Target, pleiotropic regulatory locus 1-like protein from Pentapetalae (possibly a single domain): MATLTHHKKSVRALAQHPSENCFASASADNIKKFNLPKGEFLHNMLSQQKTIINAMAVNEEGVMVTGGDNGSLWFWDWKSGHNFQQAQTIVQPGSLDSEAGIYAISYDVTGSRLITCEADKTIKMWKEDEMATPETHPVHFKPPKDIRRF

Starting binder, a nanobody: QVQLQESGGGLVQPGGSLRLSCAASGDIFDIIRAGWYRQAPGHQRELVAVKFRYGKEDYTESVKGRFTISRDNARKMVYLQMNSLKPEDTAVYYCNARILRYPSGRVYLEQYWGQGTQVTVSS

Predicted starting complex, target first:
């Protein structure tokens, strides 16, 4: 049993790597990675997202997504720690901008769909653009044109 | 910037075997997913096999136990070993890869396709 005290601010998000025995944790200022079972510190990623990170998930490609209290979604390469995509959710009509926060995130089993739970009382399903090419569109996660409510 | 080149297609009798190869070249920082798709005339392109960066593999049901995907990361090669081939495996086979590039200090995640290689299984 161990207690890890590396973060200097509140830790609100956690994601386990789906294939390697390691996990990441996030505070407002950085993301830290640790091995399992020993909990040894591996890697620090300085967060440039400039928000409280409430949620994280990692898929089988090693794409990590971080969801911010300001509604931002950042996509990272787990292995290198590089950010390669930044997106922003849209609050539903009639909601305040302060209701933009992302509170929970999950990838589906294929890793190509992303589900976000949001402060504006919506759940969004985001889908990878499977038809993208480098010439037309970089690979990005996109919300559906028709927002589905459950 | 990145090119995928397939090889190894051809004509084979039912029950035969082929090995497809895909060579990736260009500005490649890492390949985070590589796979094989196929398209028969009048059909949509379908996933055949995929191998993720950390070793997870997945196969469409009709090829499980007969096809094996593998990768050589050092040589940037992706392979599909196709055994016990059936006429319904006849299609153009495409290599697909999701690749991180790192030009000029910025990381890009991009998807690339090869030109395709014909596999024909007929008696």
């Amino acid at each position: 049993m161990a207690t890890l005290t590396h973060h200097k601010k509140s830790v609100r998000a956690l994601a386990q790597h789906p294939s390697e025995n390691c996990f990441a944790s996030a505070s407002a200022d950085n993301i830290k990675k640790f091995n399992l079972p020993k909990g040894e510190f591996l890697h620090n990623m300085l967060s440039q997202q400039k928000t409280i990170i409430n949620a994280m998930a990692v898929n089988e490609e090693g794409v990590m997504v971080t969801g911010g209290d300001n509604g931002s979604l950042w996509f990272w390469d787990w292995k290198s720690g590089h950010n390669f995509q930044q997106a922003q959710t849209i609050v539903q009509p009639g909601s305040l901008d302060s209701e933009a926060g992302i509170y929970a995130i999950s990838y589906d089993v294929t890793g190509s769909r992303l589900i976000t739970c949001e402060a504006d009382k919506t759940i969004k399903m985001w889908k990878e653009d499977e038809m993208a090419t480098p010439e037309t569109h970089p690979v990005h996660f996109k919300p559906p044109k028709d927002i589905r409510r459950f | 910037q990145v090119q995928l080149q397939e090889s190894g297609g051809g004509l084979v009798q039912p029950g035969g075997s082929l090995r497809l190869s895909c060579a990736a070249s260009g500005d490649i920082f890492d390949i985070i997913r590589a796979g094989w798709y196929r398209q028969a005339p009048g059909h949509q392109r379908e996933l055949v096999a995929v191998k993720f960066r950390y070793g997870k593999e997945d196969y469409t049901e009709s090829v499980k136990g007969r096809f094996t995907i593998s990768r050589d990361n050092a040589r940037k090669m992706v392979y599909l070993q196709m055994n016990s081939l059936k006429p319904e495996d006849t299609a153009v086979y495409y290599c697909n890869a999701r690749i991180l590039r790192y030009p000029s200090g910025r990381v890009y995640l991009e998807q690339y396709w090869g030109q395709g290689t014909q596999v024909t299984v007929s008696s």

The site combined an acidic patch (target E60, E61, D77 and E128), an edge formed by H17, S19, E20 and G62, and a stretch from W78 to F84 rich in ring side chains. All three CDR loops of the nanobody reached it. Numbering is sequential along each chain and follows no antibody scheme.

Every structure and effect on binding here is a model's prediction, presumably a reasonable guess, but never measured. Each round changed the incumbent, the best design up to that point, and was compared with it.

## Round 1: Y54W

Binder Y54, in CDR2, lay against target H17, S19, E20 and G62. With Y54W, predicted affinity was much higher, and this design became the incumbent. Tryptophan kept those contacts and also reached target W78 and K79, while binder R53 stopped packing on K79. The larger ring probably covered more of this edge.

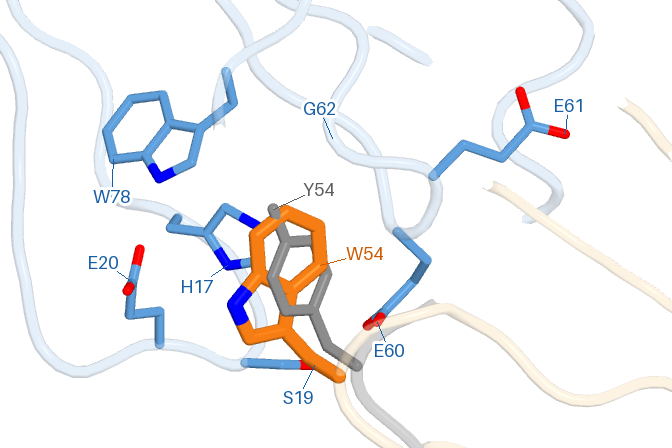
Y54W near target H17, S19, E20, G62 and W78, with the old side chain gray, the new one orange and target residues blue. The close-ups each come from a single predicted structure, whose polar contacts are dashed; the text counts only contacts that most of the models share.

## Round 2: R33K/R98G

Binder R33 (CDR1) formed a salt bridge with target E61, and R98 (CDR3) bridged to both E61 and E128. By the model, R33K/R98G was far less likely to bind, and it was discarded. No reliable bound structure emerged. Lysine preserves charge whereas glycine removes the side chain, but their effects could not be separated.

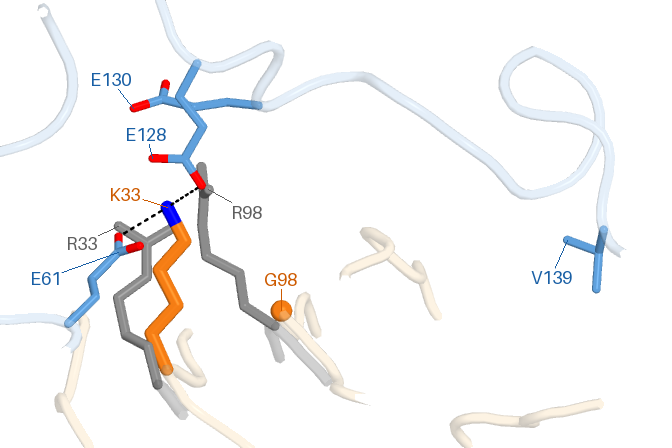
R33K/R98G near target E61 and E128.

## Round 3: R33K/R98H

The same two arginines, both paired with target E61, were replaced in R33K/R98H. The pair was predicted to destabilize the complex severely and was dropped. Again the binder could not be placed with confidence. Histidine is shorter than arginine and mostly neutral, so the acidic patch may have lacked a partner, though K33 could share the blame.

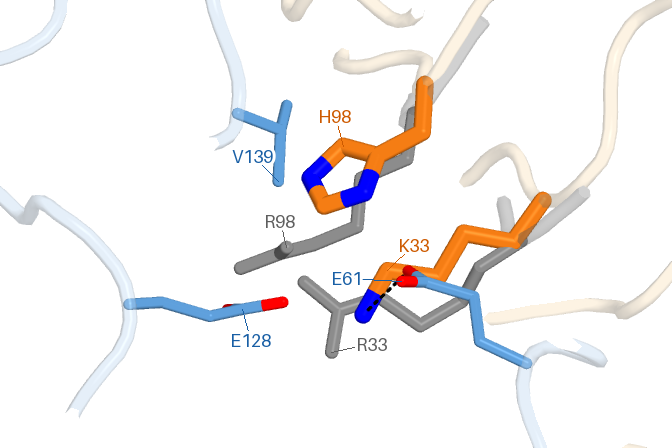
R33K/R98H near target E61 and E128.

## Round 4: V107M

In CDR3, binder V107 rested on target H82 and F84. The modelled interface improved with V107M, which was carried forward. Methionine touched the same two rings, and its longer, flexible chain probably fitted them more closely. The gain came despite the loss of two contacts, binder F29 with target H82 and binder D30 with target K79.

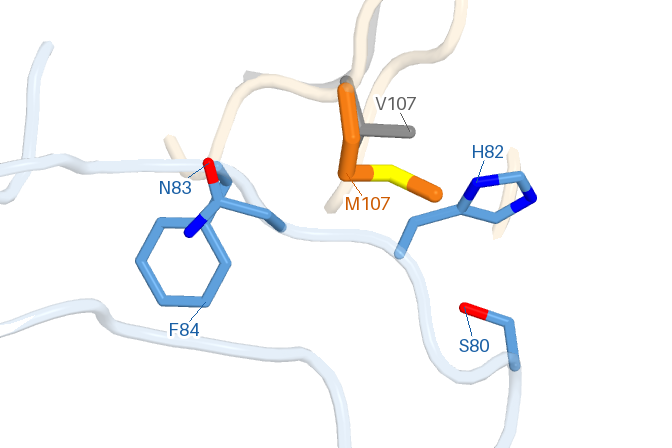
V107M beside target H82 and F84.

## Round 5: R106M

Binder R106, also in CDR3, had no lasting contact with the target. R106M left predicted affinity essentially unchanged and was not adopted. Methionine found no partner either, although binder R98 gained packing against target E61. Position 106 apparently contributed little.

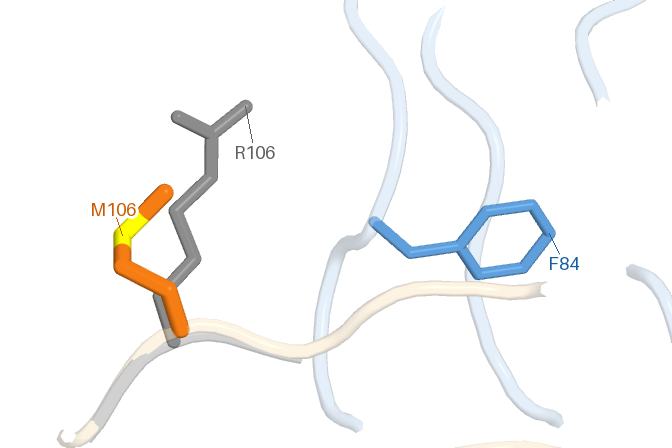
R106M with target F84.

## Round 6: R98Y/Y102S

R98Y/Y102S replaced the binder arginine bridging target E61 and E128, along with a CDR3 tyrosine lying on target H82. Together they were expected to hurt badly, so the incumbent stayed. Y98 packed against target V139, while S102 made no persistent contact. New salt bridges, from binder D30 to target K79 and binder R33 to target E128, evidently did not compensate. Either the lost charge or the lost ring could have contributed.

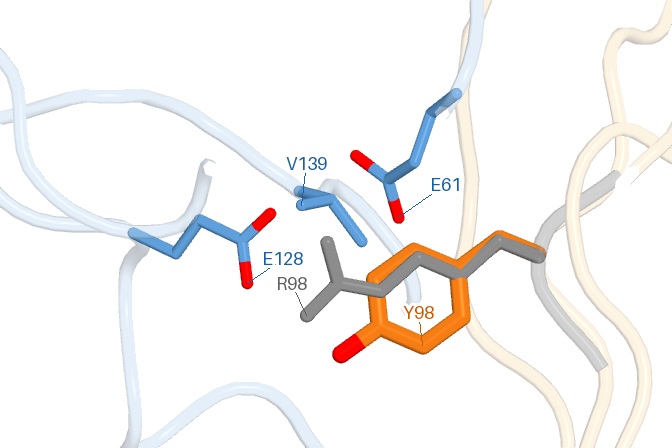
R98Y near target E61, E128 and V139.

## Round 7: W54E

In the incumbent, binder W54 covered target H17, S19, G62, W78 and K79. Predicted affinity was lower with W54E, and tryptophan was retained. Glutamate packed only against target E20, bringing two negative charges together, although binder R53 regained contact with target K79. Repulsion and reduced coverage were the likely causes, consistent with tryptophan outperforming tyrosine.

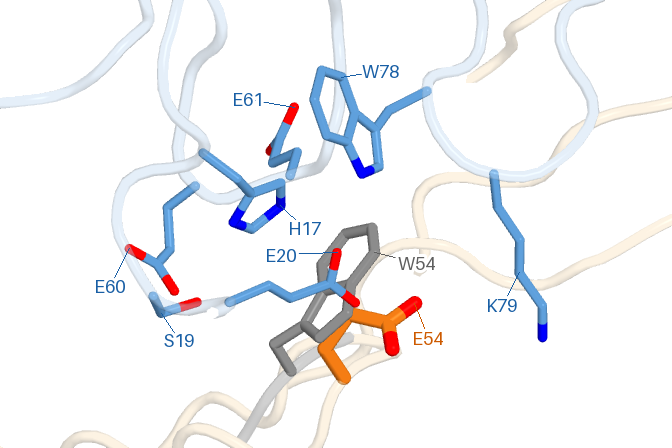
W54E near target H17, S19, E20, W78 and K79.

## Round 8: Y108F

Binder Y108, in CDR3, only grazed target F84. The modelled interface was about as good with Y108F, and the incumbent stood. Phenylalanine made the same marginal contact, suggesting that the hydroxyl did little.

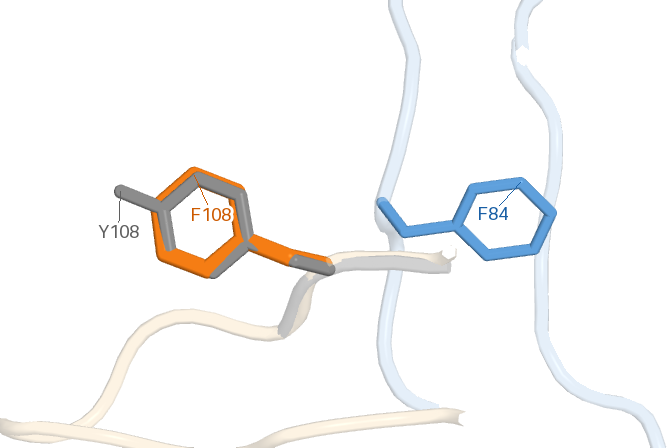
Y108F beside target F84.

## Round 9: R98T

R98T changed only the binder arginine paired with target E61 and E128. Predicted affinity fell sharply, and R98 stayed. Threonine held no steady contact, and the compensating bridges of round 6 reappeared. This isolated the importance of R98: a long, positive side chain seemed necessary between the two glutamates, which fitted all three paired changes involving this position.

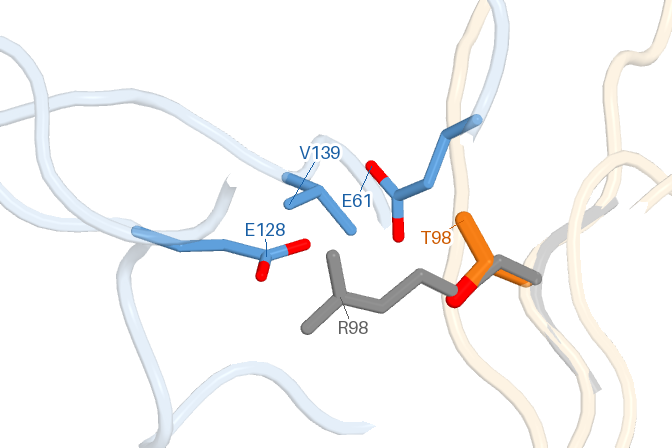
R98T near target E61 and E128.

## Round 10: M107T

Binder M107 lay across target H82 and F84. M107T was predicted to destabilize the complex and was set aside. Threonine still touched both rings and even hydrogen-bonded to H82, which binder F29 also reached again. Since methionine beat both valine and threonine, nonpolar reach probably mattered more than a hydrogen bond.

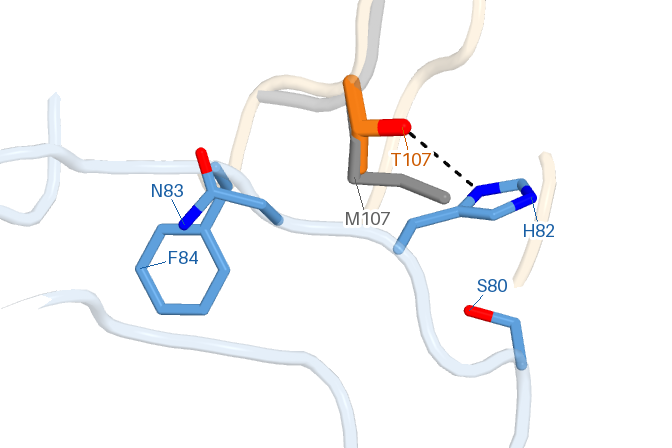
M107T beside target H82 and F84.

## Round 11: F52E

The ring of binder F52, in CDR2, rested against target E60 and E61. F52E made binding less likely by the model and was not kept. Glutamate lost that packing and put a negative charge near E61, a probable source of repulsion. Binder W54 gained contact with target E61, and D30 bridged to target K79, apparently without making up the loss.

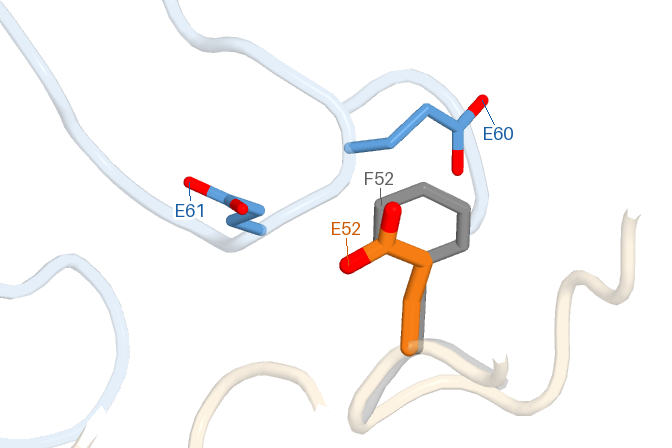
F52E beside target E60 and E61.

## Round 12: R53Y

Binder R53, in CDR2, formed a salt bridge with target D77 and a hydrogen bond to the backbone of target E61. The modelled interface deteriorated greatly with R53Y, and arginine remained. The model found no convincing placement for the binder. Tyrosine cannot form the salt bridge, so an anchor was probably lost.

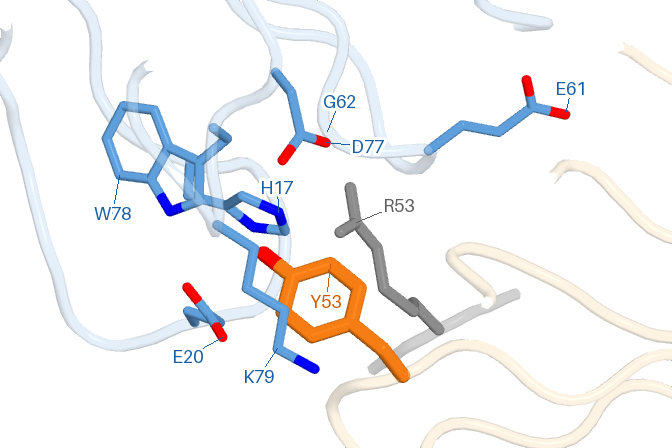
R53Y near target E61 and D77.

## Round 13: F29I/F52N

Binder F29, in CDR1, touched target S80, while F52 covered target E60 and E61. F29I/F52N was expected to hurt and was discarded. I29 made no regular contact, N52 hydrogen-bonded to the E60 backbone, and binder I32 left target E61. Binder R53 and W54 gained hydrogen bonds to the target's G62 backbone and E20, respectively. These bonds may have been worth less than the lost packing, but neither change was tested alone.

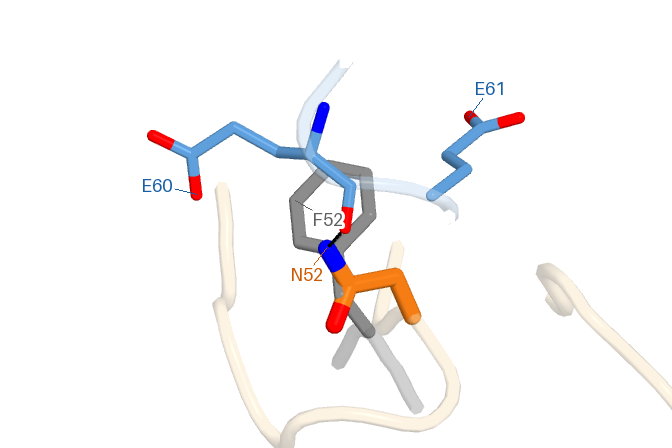
F52N beside target E60 and E61.

## Round 14: L100F/E110G

In CDR3, binder L100 packed against target D77, and E110 against target H137. L100F/E110G was predicted to stabilize the complex and became the incumbent. F100 touched both D77 and F84, whereas G110 had no stable contact. Binder D30 regained its bridge to target K79, R98 packed on target E61, and L109 left target V139. Added aromatic packing or one less negative charge near an acidic site could explain the gain, and neither change could be credited alone.

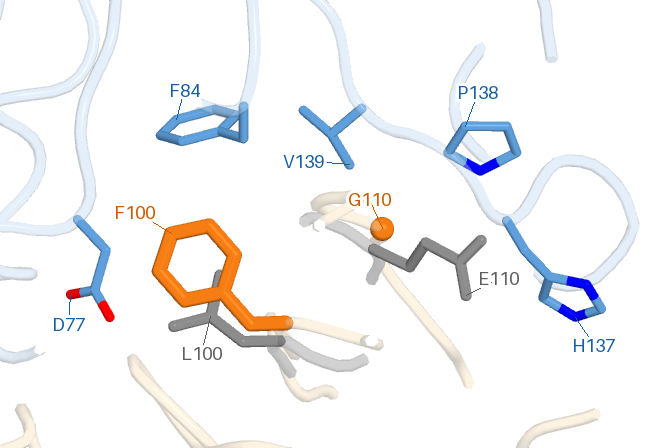
L100F/E110G near target D77, F84 and H137.

## Round 15: K56H/L109V

Binder K56 (CDR2) lay against target E60, and L109 (CDR3) against target F84. Predicted affinity was much lower for K56H/L109V, so both were left behind. The new residues kept the same partners, and binder Y112 gained contact with target P134. The contacts did not explain so large a drop.

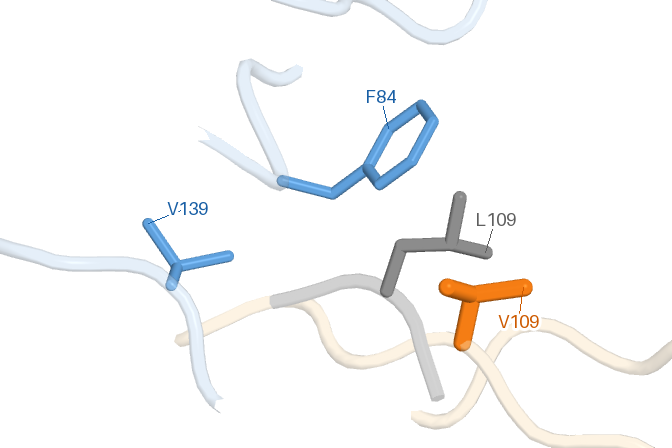
L109V beside target F84 and V139.

## Round 16: F29L/R53Y

F29L/R53Y replaced the binder ring on target S80 and the arginine holding target D77 and the E61 backbone. The model judged it far less likely to bind, and the incumbent remained. No trustworthy complex was obtained. R53Y alone had behaved the same way, so the effect of F29L stayed unknown.

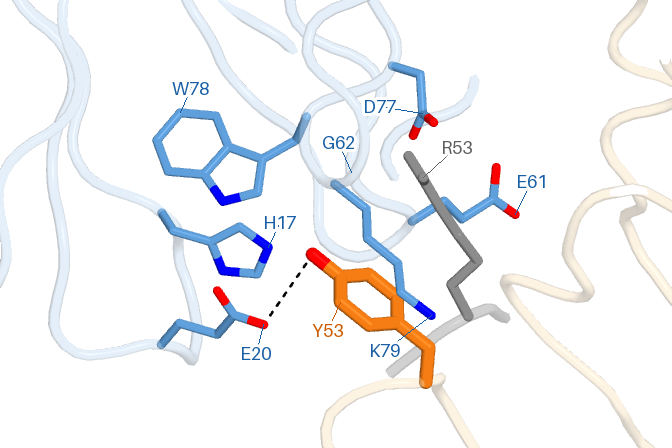
R53Y near target E61, G62 and D77.

## The resulting design

The best design came from round 14 and carried Y54W/L100F/V107M/E110G. Its interface was modelled with confidence, and its predicted affinity was much higher than at the start.

Final sequence: QVQLQESGGGLVQPGGSLRLSCAASGDIFDIIRAGWYRQAPGHQRELVAVKFRWGKEDYTESVKGRFTISRDNARKMVYLQMNSLKPEDTAVYYCNARIFRYPSGRMYLGQYWGQGTQVTVSS

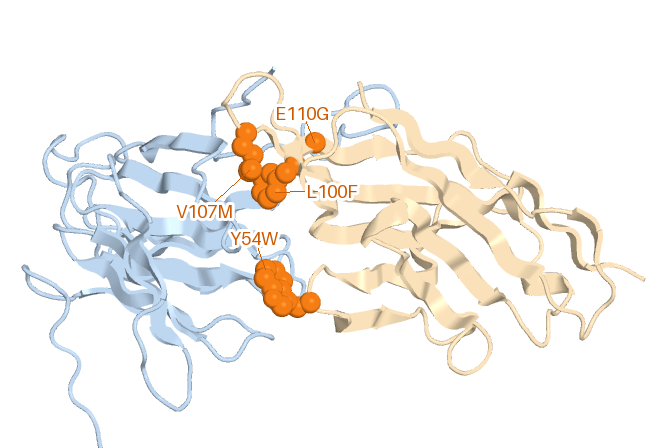
The whole final complex, with the target pale blue, the binder pale orange and side chains that differ from the start as orange spheres.

For this target, the predictions favored long, positive side chains facing the acidic patch: binder R98 at target E61 and E128, and binder R53 at target D77. Binder R33 and K56 also faced this patch and were worth keeping, though neither was changed alone.

Around those charges, the model preferred large, mainly nonpolar side chains: binder W54 across the edge from target H17 to K79, F52 over target E60 and E61, and M107 on target H82 and F84. Binder F100, also on F84, was favored in combination with G110, while positions 106 and 108 tolerated the changes tried. The predictions argued against removing the arginine at 53 or 98, placing glutamate at 52 or 54, and trading bulky packing for small polar residues, even when they added a hydrogen bond.